# Editing a minibinder against YbaK

The target is the Cys-tRNA(Pro)/Cys-tRNA(Cys) deacylase YbaK.

Target sequence: MPDPLDRVRDAAAARGLDIELRERPAASSLAEAASLLGLQPADIVKTLVVKKSDDTYLFALIPGDLAISWPKLRALVGVNKLRLPEPDLALAATGYERGTIVPIGSTNDWPVYADASIVGRRIAMGAGAHGYSLFVDADDLIRAYDATVADISQPAASAS

Starting binder: NPPKLNKKQQEFIYKKADELIPELEKIGSIEGLFKLVFEIAKKEGLEKYSDSVEDIINNRIEFHLY

Predicted structure:
Amino acid sequence: MPDPLDRVRDAAAARGLDIELRERPAASSLAEAASLLGLQPADIVKTLVVKKSDDTYLFALIPGDLAISWPKLRALVGVNKLRLPEPDLALAATGYERGTIVPIGSTNDWPVYADASIVGRRIAMGAGAHGYSLFVDADDLIRAYDATVADISQPAASAS
Amino acid sequence: NPPKLNKKQQEFIYKKADELIPELEKIGSIEGLFKLVFEIAKKEGLEKYSDSVEDIINNRIEFHLY
């Protein structure tokens, strides 16, 4: 019901989290969004919604030039099976459309797991709405969401 | 340590996942997609590499859908 940007602003304020919302032209990919912002893909952090076997979820925060390392994430979470859901299920779990997902203002407070590579960085993320990017200090985000920080990424597969 | 697919086996599974993921609406679910790729892997004698196959499918879903 509330506008996604208002949800993001309200949730950040409620947690004392300083964010910047920046409008930009619509982007059809992470690489395009990075280019429009004058950034590298590594400066954008993806929020991946990951489904557990018990139909609960988690957020994995992964730089745009990396991918989830599934063995590392399973070991950290302590489960045998993790899968990315259909986009419709990700929307139902978070209240955000694909390409806009962020832990901030999500309709459910799923546990947050942050790749160690984001520590100490100012990062760009989804903003809950198309046409916007969110900037935040990664350490502040980690603290606000009590995120588990670990090595959970791998090199992205080369384009083939 | 679980056994890992060699490069040719990885490329084969990557290709099959890439062919099927765009058909997700026809398949009906992520569960159905995994089932189809696992059946293909089984027919190719790759059943013992199920963890690696699972991870490849997830990585291709990440690429295509997220």

All structures and binding outcomes here are computational predictions, not assay measurements.

## Helix 3, the tail and their neighbors

Round 1: What does N58M+E62Y do in helix 3 of the starting binder?

Result: It ranks worse, so the start remains the template, the best design so far. Met58 loses asparagine's hydrogen bonds to the target backbone at Leu82 and Leu84. Tyr62 rests against target Lys46 but gives up glutamate's salt bridge to it. Packing seems a poor substitute for these polar links.

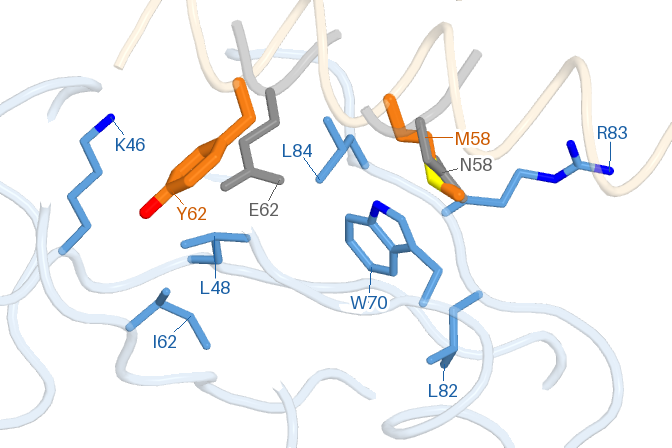
N58M+E62Y near target Lys46, Trp70 and Leu84, with old side chains gray, new ones orange and target residues blue. The close-ups each come from a single predicted structure, whose polar contacts are dashed; the text counts only contacts that most of the models share.

Round 2: How does D55M+Y66L fare?

Result: It underperforms heavily in silico. Met55 still touches target Trp70 but cannot replace aspartate's salt bridge to Arg74. At the binder's tail, Leu66 lacks tyrosine's hydrogen bond to the target's Pro85 backbone. Either loss could matter.

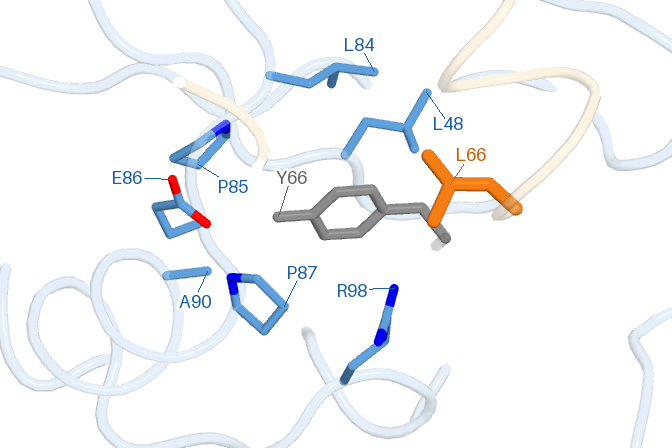
Y66L beside target Leu48, Leu84 and Arg98.

Round 3: What about E31Q+E54L, in helices 2 and 3?

Result: The pair ranks far lower. Both glutamates form salt bridges with target Arg83. Gln31 instead bonds through its backbone to target Glu86, while Leu54 merely leans on Arg83, probably leaving that charge poorly compensated.

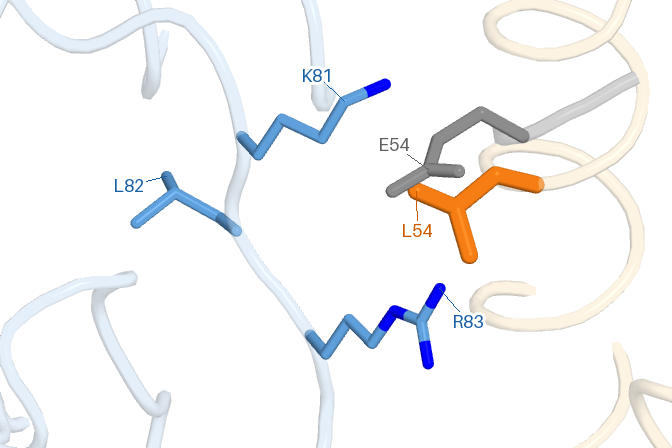
E54L beside target Lys81, Leu82 and Arg83.

Round 4: What comes of N58Q+Y66Q?

Result: It outperforms the template in silico and replaces it. The longer Gln58 keeps both hydrogen bonds to the target backbone and adds packing against Arg83. Gln66 leaves tyrosine's contacts to hydrogen-bond with target Lys46 and pair backbones with target Leu30. Binder Glu54 also gains a salt bridge to target Lys81. Neither edit can be credited alone.

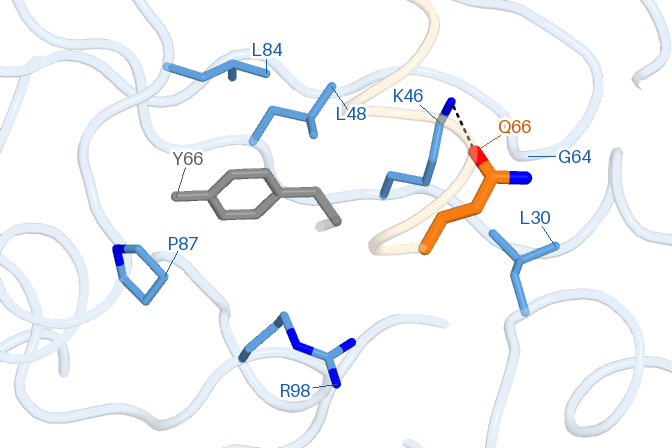
Y66Q among target Leu30, Lys46 and Leu48.

## Around target Glu86, Arg98 and the C-terminus

Round 5: How does Y14Q+I30L compare?

Result: It ranks higher and becomes the template. In helix 1, Gln14 trades tyrosine's packing on target Ala157 for a hydrogen bond to the Ser158 backbone. In helix 2, Leu30 meets target Glu86 as isoleucine does. The new bond or leucine's shape may be responsible.

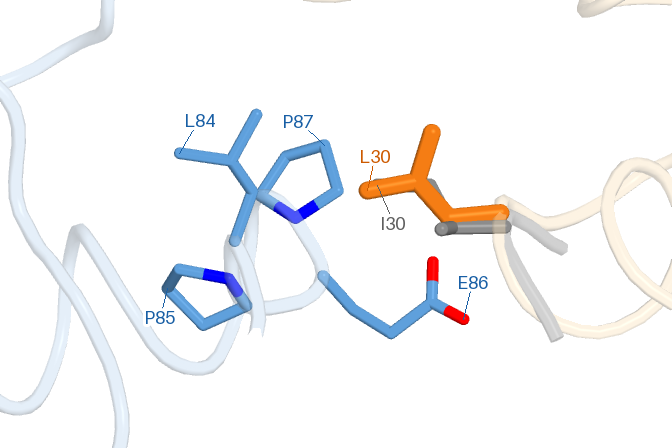
I30L beside target Pro85 and Glu86.

Round 6: What follows from D18Q+R60G?

Result: This is computed to be very unfavorable. Binder Asp18 only grazes target Ser160, but Arg60 hydrogen-bonds to the target's Ala157 backbone. Neither replacement holds a contact, and the binder shifts. Flexible glycine may also weaken helix 3.

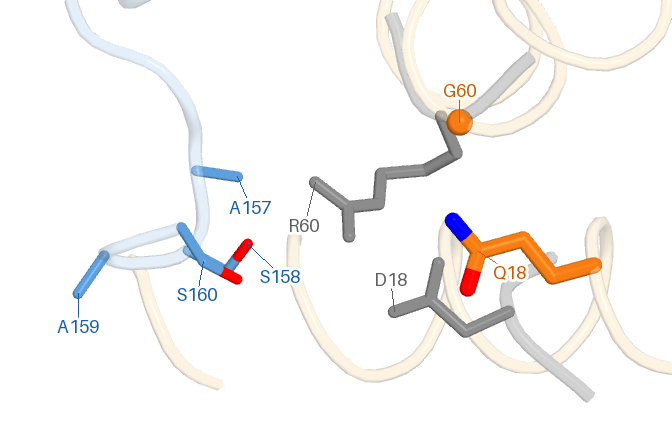
D18Q+R60G near target Ala157 through Ser160.

Round 7: Where does F38Y+L65M land?

Result: It ranks about level, and the template stays. Either ring at binder position 38 just brushes target Arg83. Met65 preserves leucine's packing and backbone hydrogen bond with target Arg98, suggesting some tolerance for similar side chains.

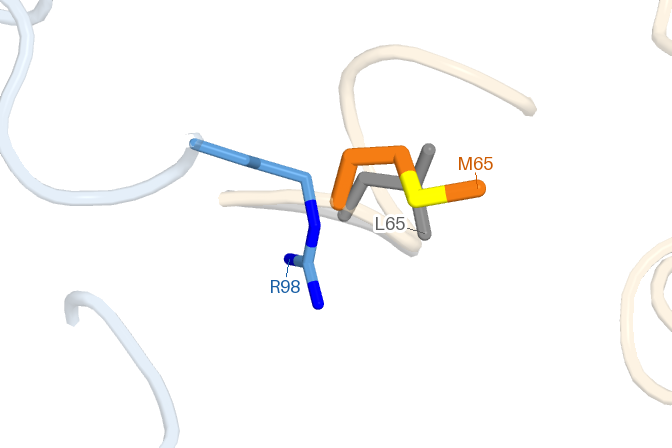
L65M beside target Arg98.

Round 8: What is the effect of Q14D+L30V?

Result: It is predicted to be very harmful. The shorter Asp14 loses the bond to target Ser158, and the pose moves. Val30 retains the contacts with target Glu86, so suspicion falls on Asp14, though valine also suits helices less well than leucine.

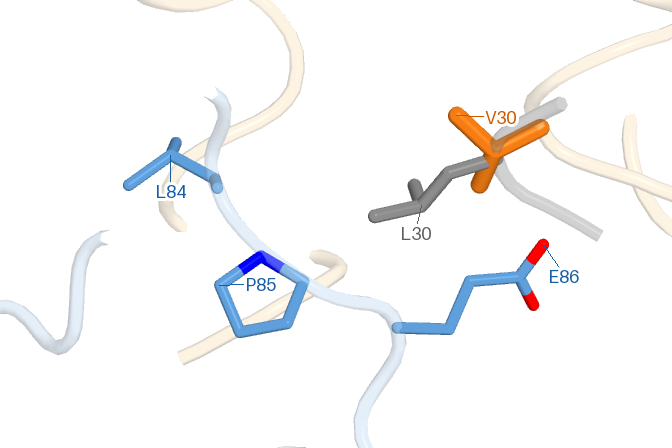
L30V near target Leu84, Pro85 and Glu86.

## The target's Lys46, Trp70 and Arg83 surface

Round 9: How does L30N+Q66Y perform?

Result: It ranks far worse. Asn30 keeps the contacts with target Glu86 but is much less hydrophobic than leucine. Tyr66 swaps glutamine's hydrogen bond to target Lys46 for one to the Thr47 backbone. Binder Glu31 and Glu54 also lose some contact, yet these modest changes hardly explain so large a drop.

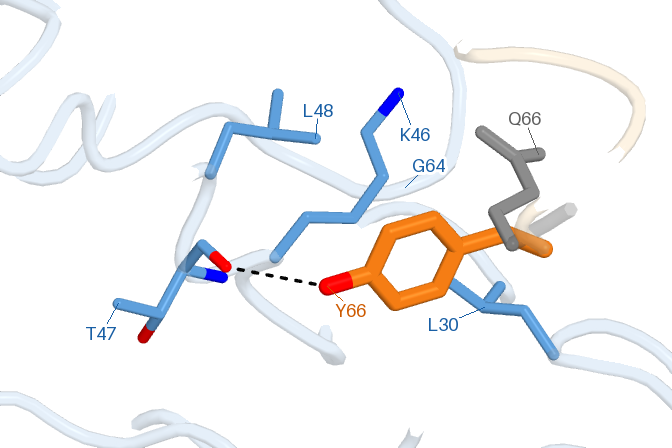
Q66Y among target Leu30, Lys46, Thr47 and Leu48.

Round 10: And L30I+Q58E?

Result: The design underperforms badly in silico. Ile30 contacts target Glu86 as before. Glu58 gains a salt bridge to target Arg83 but loses the bond to the Leu82 backbone. Unlike glutamine, charged glutamate cannot donate a hydrogen bond, which may matter more here than charge pairing.

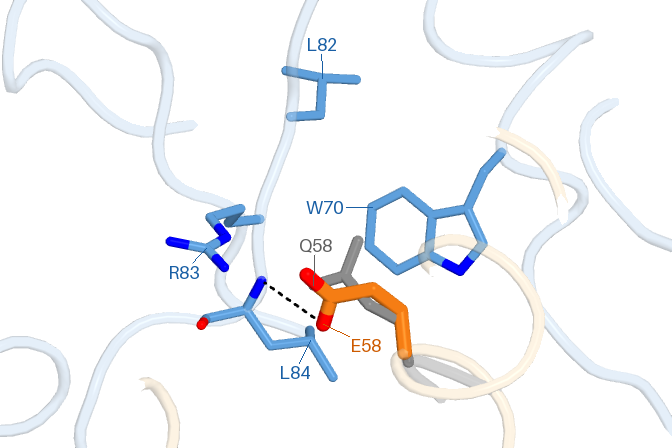
Q58E among target Trp70, Leu82, Arg83 and Leu84.

Round 11: What happens with E54A+D55A?

Result: It ranks much lower. The alanines remove salt bridges to target Lys81, Arg83 and Arg74, along with packing on Trp70. The binder docks differently, with Ala55 against target Ala157, suggesting that the original pair helps orient helix 3.

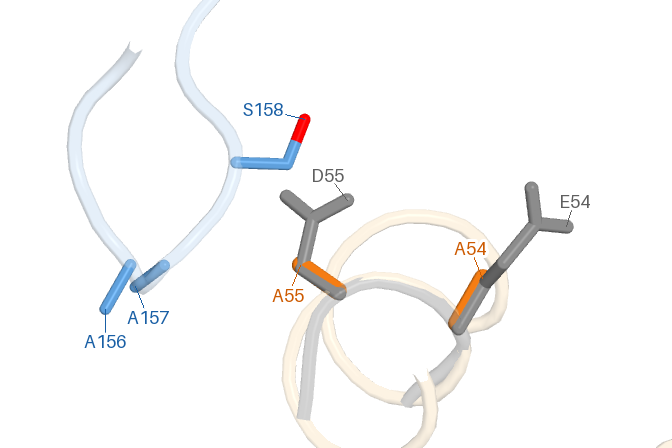
E54A+D55A near target Ala156 through Ser158, with the old binder laid onto the new pose.

Round 12: How does S29K+F34E turn out?

Result: It is computed to be unfavorable. In a binder loop, Lys29 loses serine's faint touch on target Glu86. In helix 2, Glu34 replaces phenylalanine's packing on target Arg83 with a salt bridge, and the pose shifts. With binder Glu31 and Glu54 already serving that arginine, a ring may be more useful than another acid.

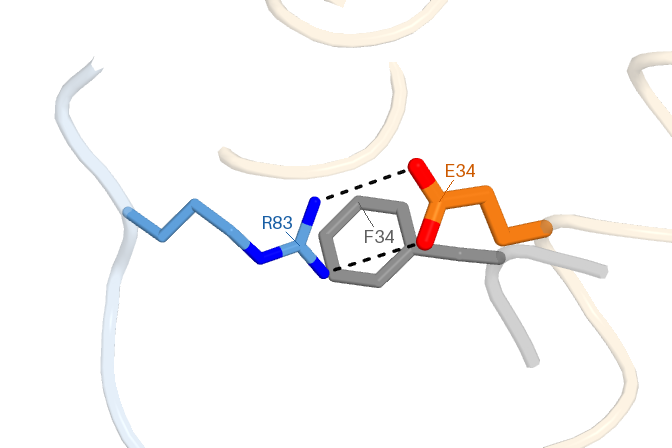
F34E beside target Arg83.

Round 13: What does E54V+E62K bring?

Result: It ranks far worse, with no reliable pose. Valine cannot make Glu54's salt bridges, and Lys62 would put a positive charge where glutamate pairs with target Lys46. Repulsion is a plausible contributor.

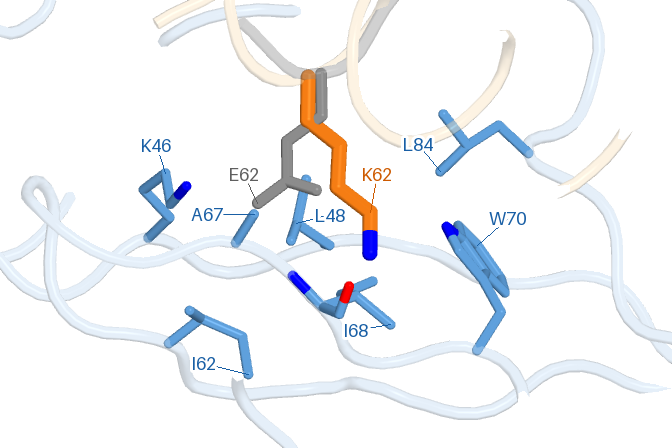
E62K near target Lys46 and Ile68, with the variant laid onto the template's pose.

Round 14: How about Q58Y+N59D?

Result: The edits are predicted to be strongly harmful, and the binder's placement is uncertain. In the template, Gln58 bonds to the target backbone, while Asn59 bonds to target Gln154 and the Ile68 backbone. A bulky ring and an acid probably cannot reproduce this amide network.

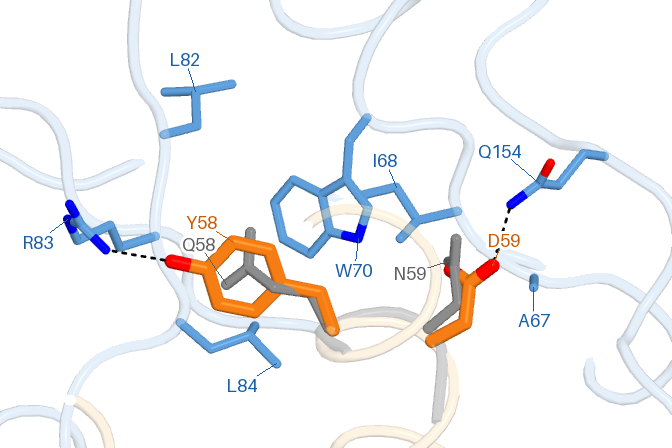
Q58Y+N59D near target Ile68, Trp70, Leu82 and Gln154.

Round 15: Where does K15R+E54Q stand?

Result: It is predicted to be harmless, ranking about the same, and is not carried forward. Arg15 lies against target Ser160, which lysine only skims. Gln54 trades salt bridges for hydrogen bonds to target Arg83 and the Leu82 backbone, suggesting that position 54 needs polar contact more than charge.

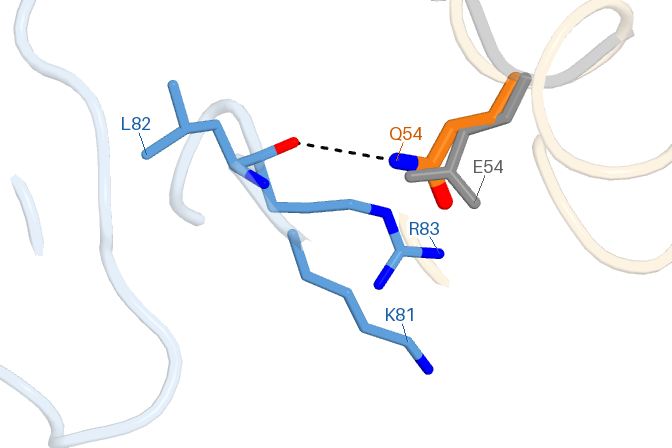
E54Q beside target Lys81, Leu82 and Arg83.

## Around target Arg74

Round 16: What does D55E+Q58N do?

Result: It ranks far lower and yields no dependable pose. Glu55 keeps the charge that pairs with target Arg74 but is longer, while Asn58 shortens the amide that reaches the target backbone. Since the starting binder accommodates Asn58, length at 55 may matter, though the edits are not separated.

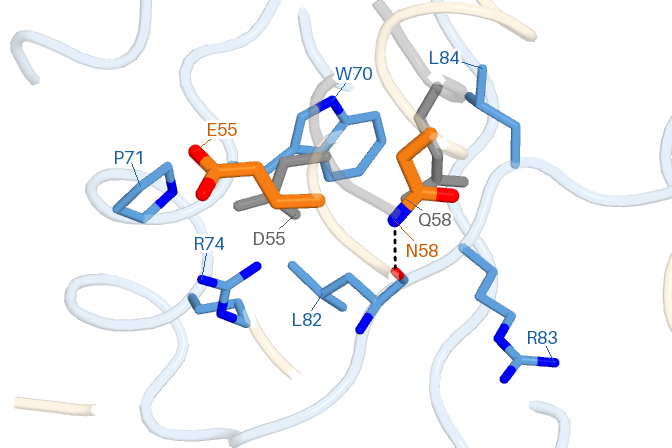
D55E+Q58N near target Trp70, Arg74 and Arg83.

Round 17: How does S29K+D55Y fare?

Result: It is computed to be highly unfavorable, leaving the pose unresolved. Binder Ser29 has little contact to lose, so the likelier cause is Tyr55, which cannot form aspartate's salt bridge to target Arg74 and may crowd Trp70.

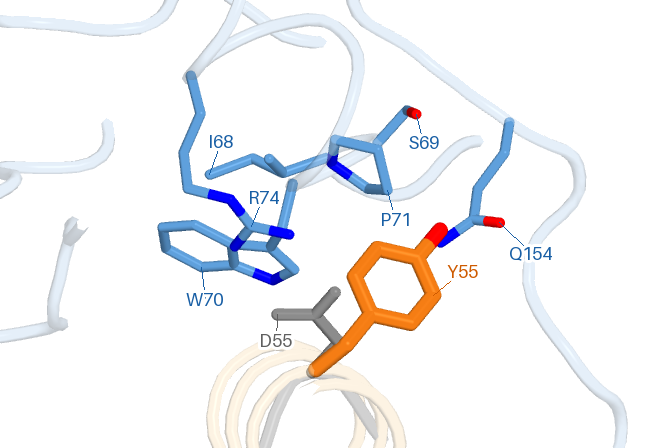
D55Y near target Trp70 and Arg74, with the variant laid onto the template's pose.

Round 18: What comes of E54R+D55W?

Result: It underperforms greatly in silico. The binder adopts another pose, where Arg54 has no lasting contact and Trp55 lies on target Ala156 and Ala157. Replacing both acids with a cation and a large ring probably mismatches the target's basic patch.

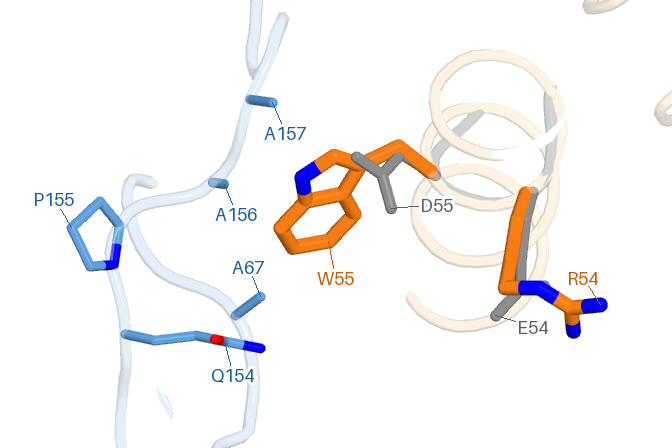
E54R+D55W near target Ala156 and Ala157, with the old binder laid onto the new pose.

## The whole interface

The best design is the template from round 5, carrying Y14Q+I30L+N58Q+Y66Q. It ranks far better than the start, and its interface is predicted with confidence.

Final binder: NPPKLNKKQQEFIQKKADELIPELEKIGSLEGLFKLVFEIAKKEGLEKYSDSVEDIIQNRIEFHLQ

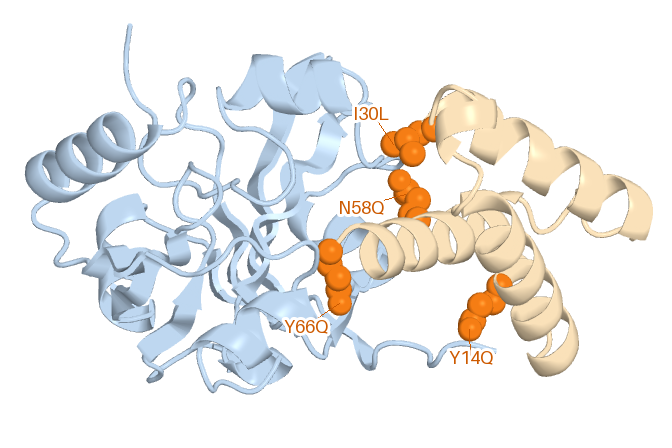
The final complex, with the target pale blue, the binder pale orange and side chains that differ from the start as orange spheres.

What does YbaK want from a binder? Because the edits come in pairs, individual preferences are inferred. The predictions favor a polar face on helix 3: a short acid, Asp55, against target Arg74 and Trp70; Glu62 against target Lys46; and glutamate or glutamine at 54 against target Arg83. They also favor the binder amides Gln58, Asn59 and Gln14 for bonding to the target backbone, and Gln66 for reaching target Lys46.

On helix 2, they favor Leu30 beside target Glu86, with Glu31 and the Phe34 ring at target Arg83. Binder positions 15, 38 and 65 appear to tolerate conservative edits. The predictions disfavor replacing the central polar residues with hydrophobic ones, putting positive charges at 54 or 62, and placing glycine at 60. An added salt bridge is no guarantee of better predicted binding when it displaces a hydrogen bond or a packed ring.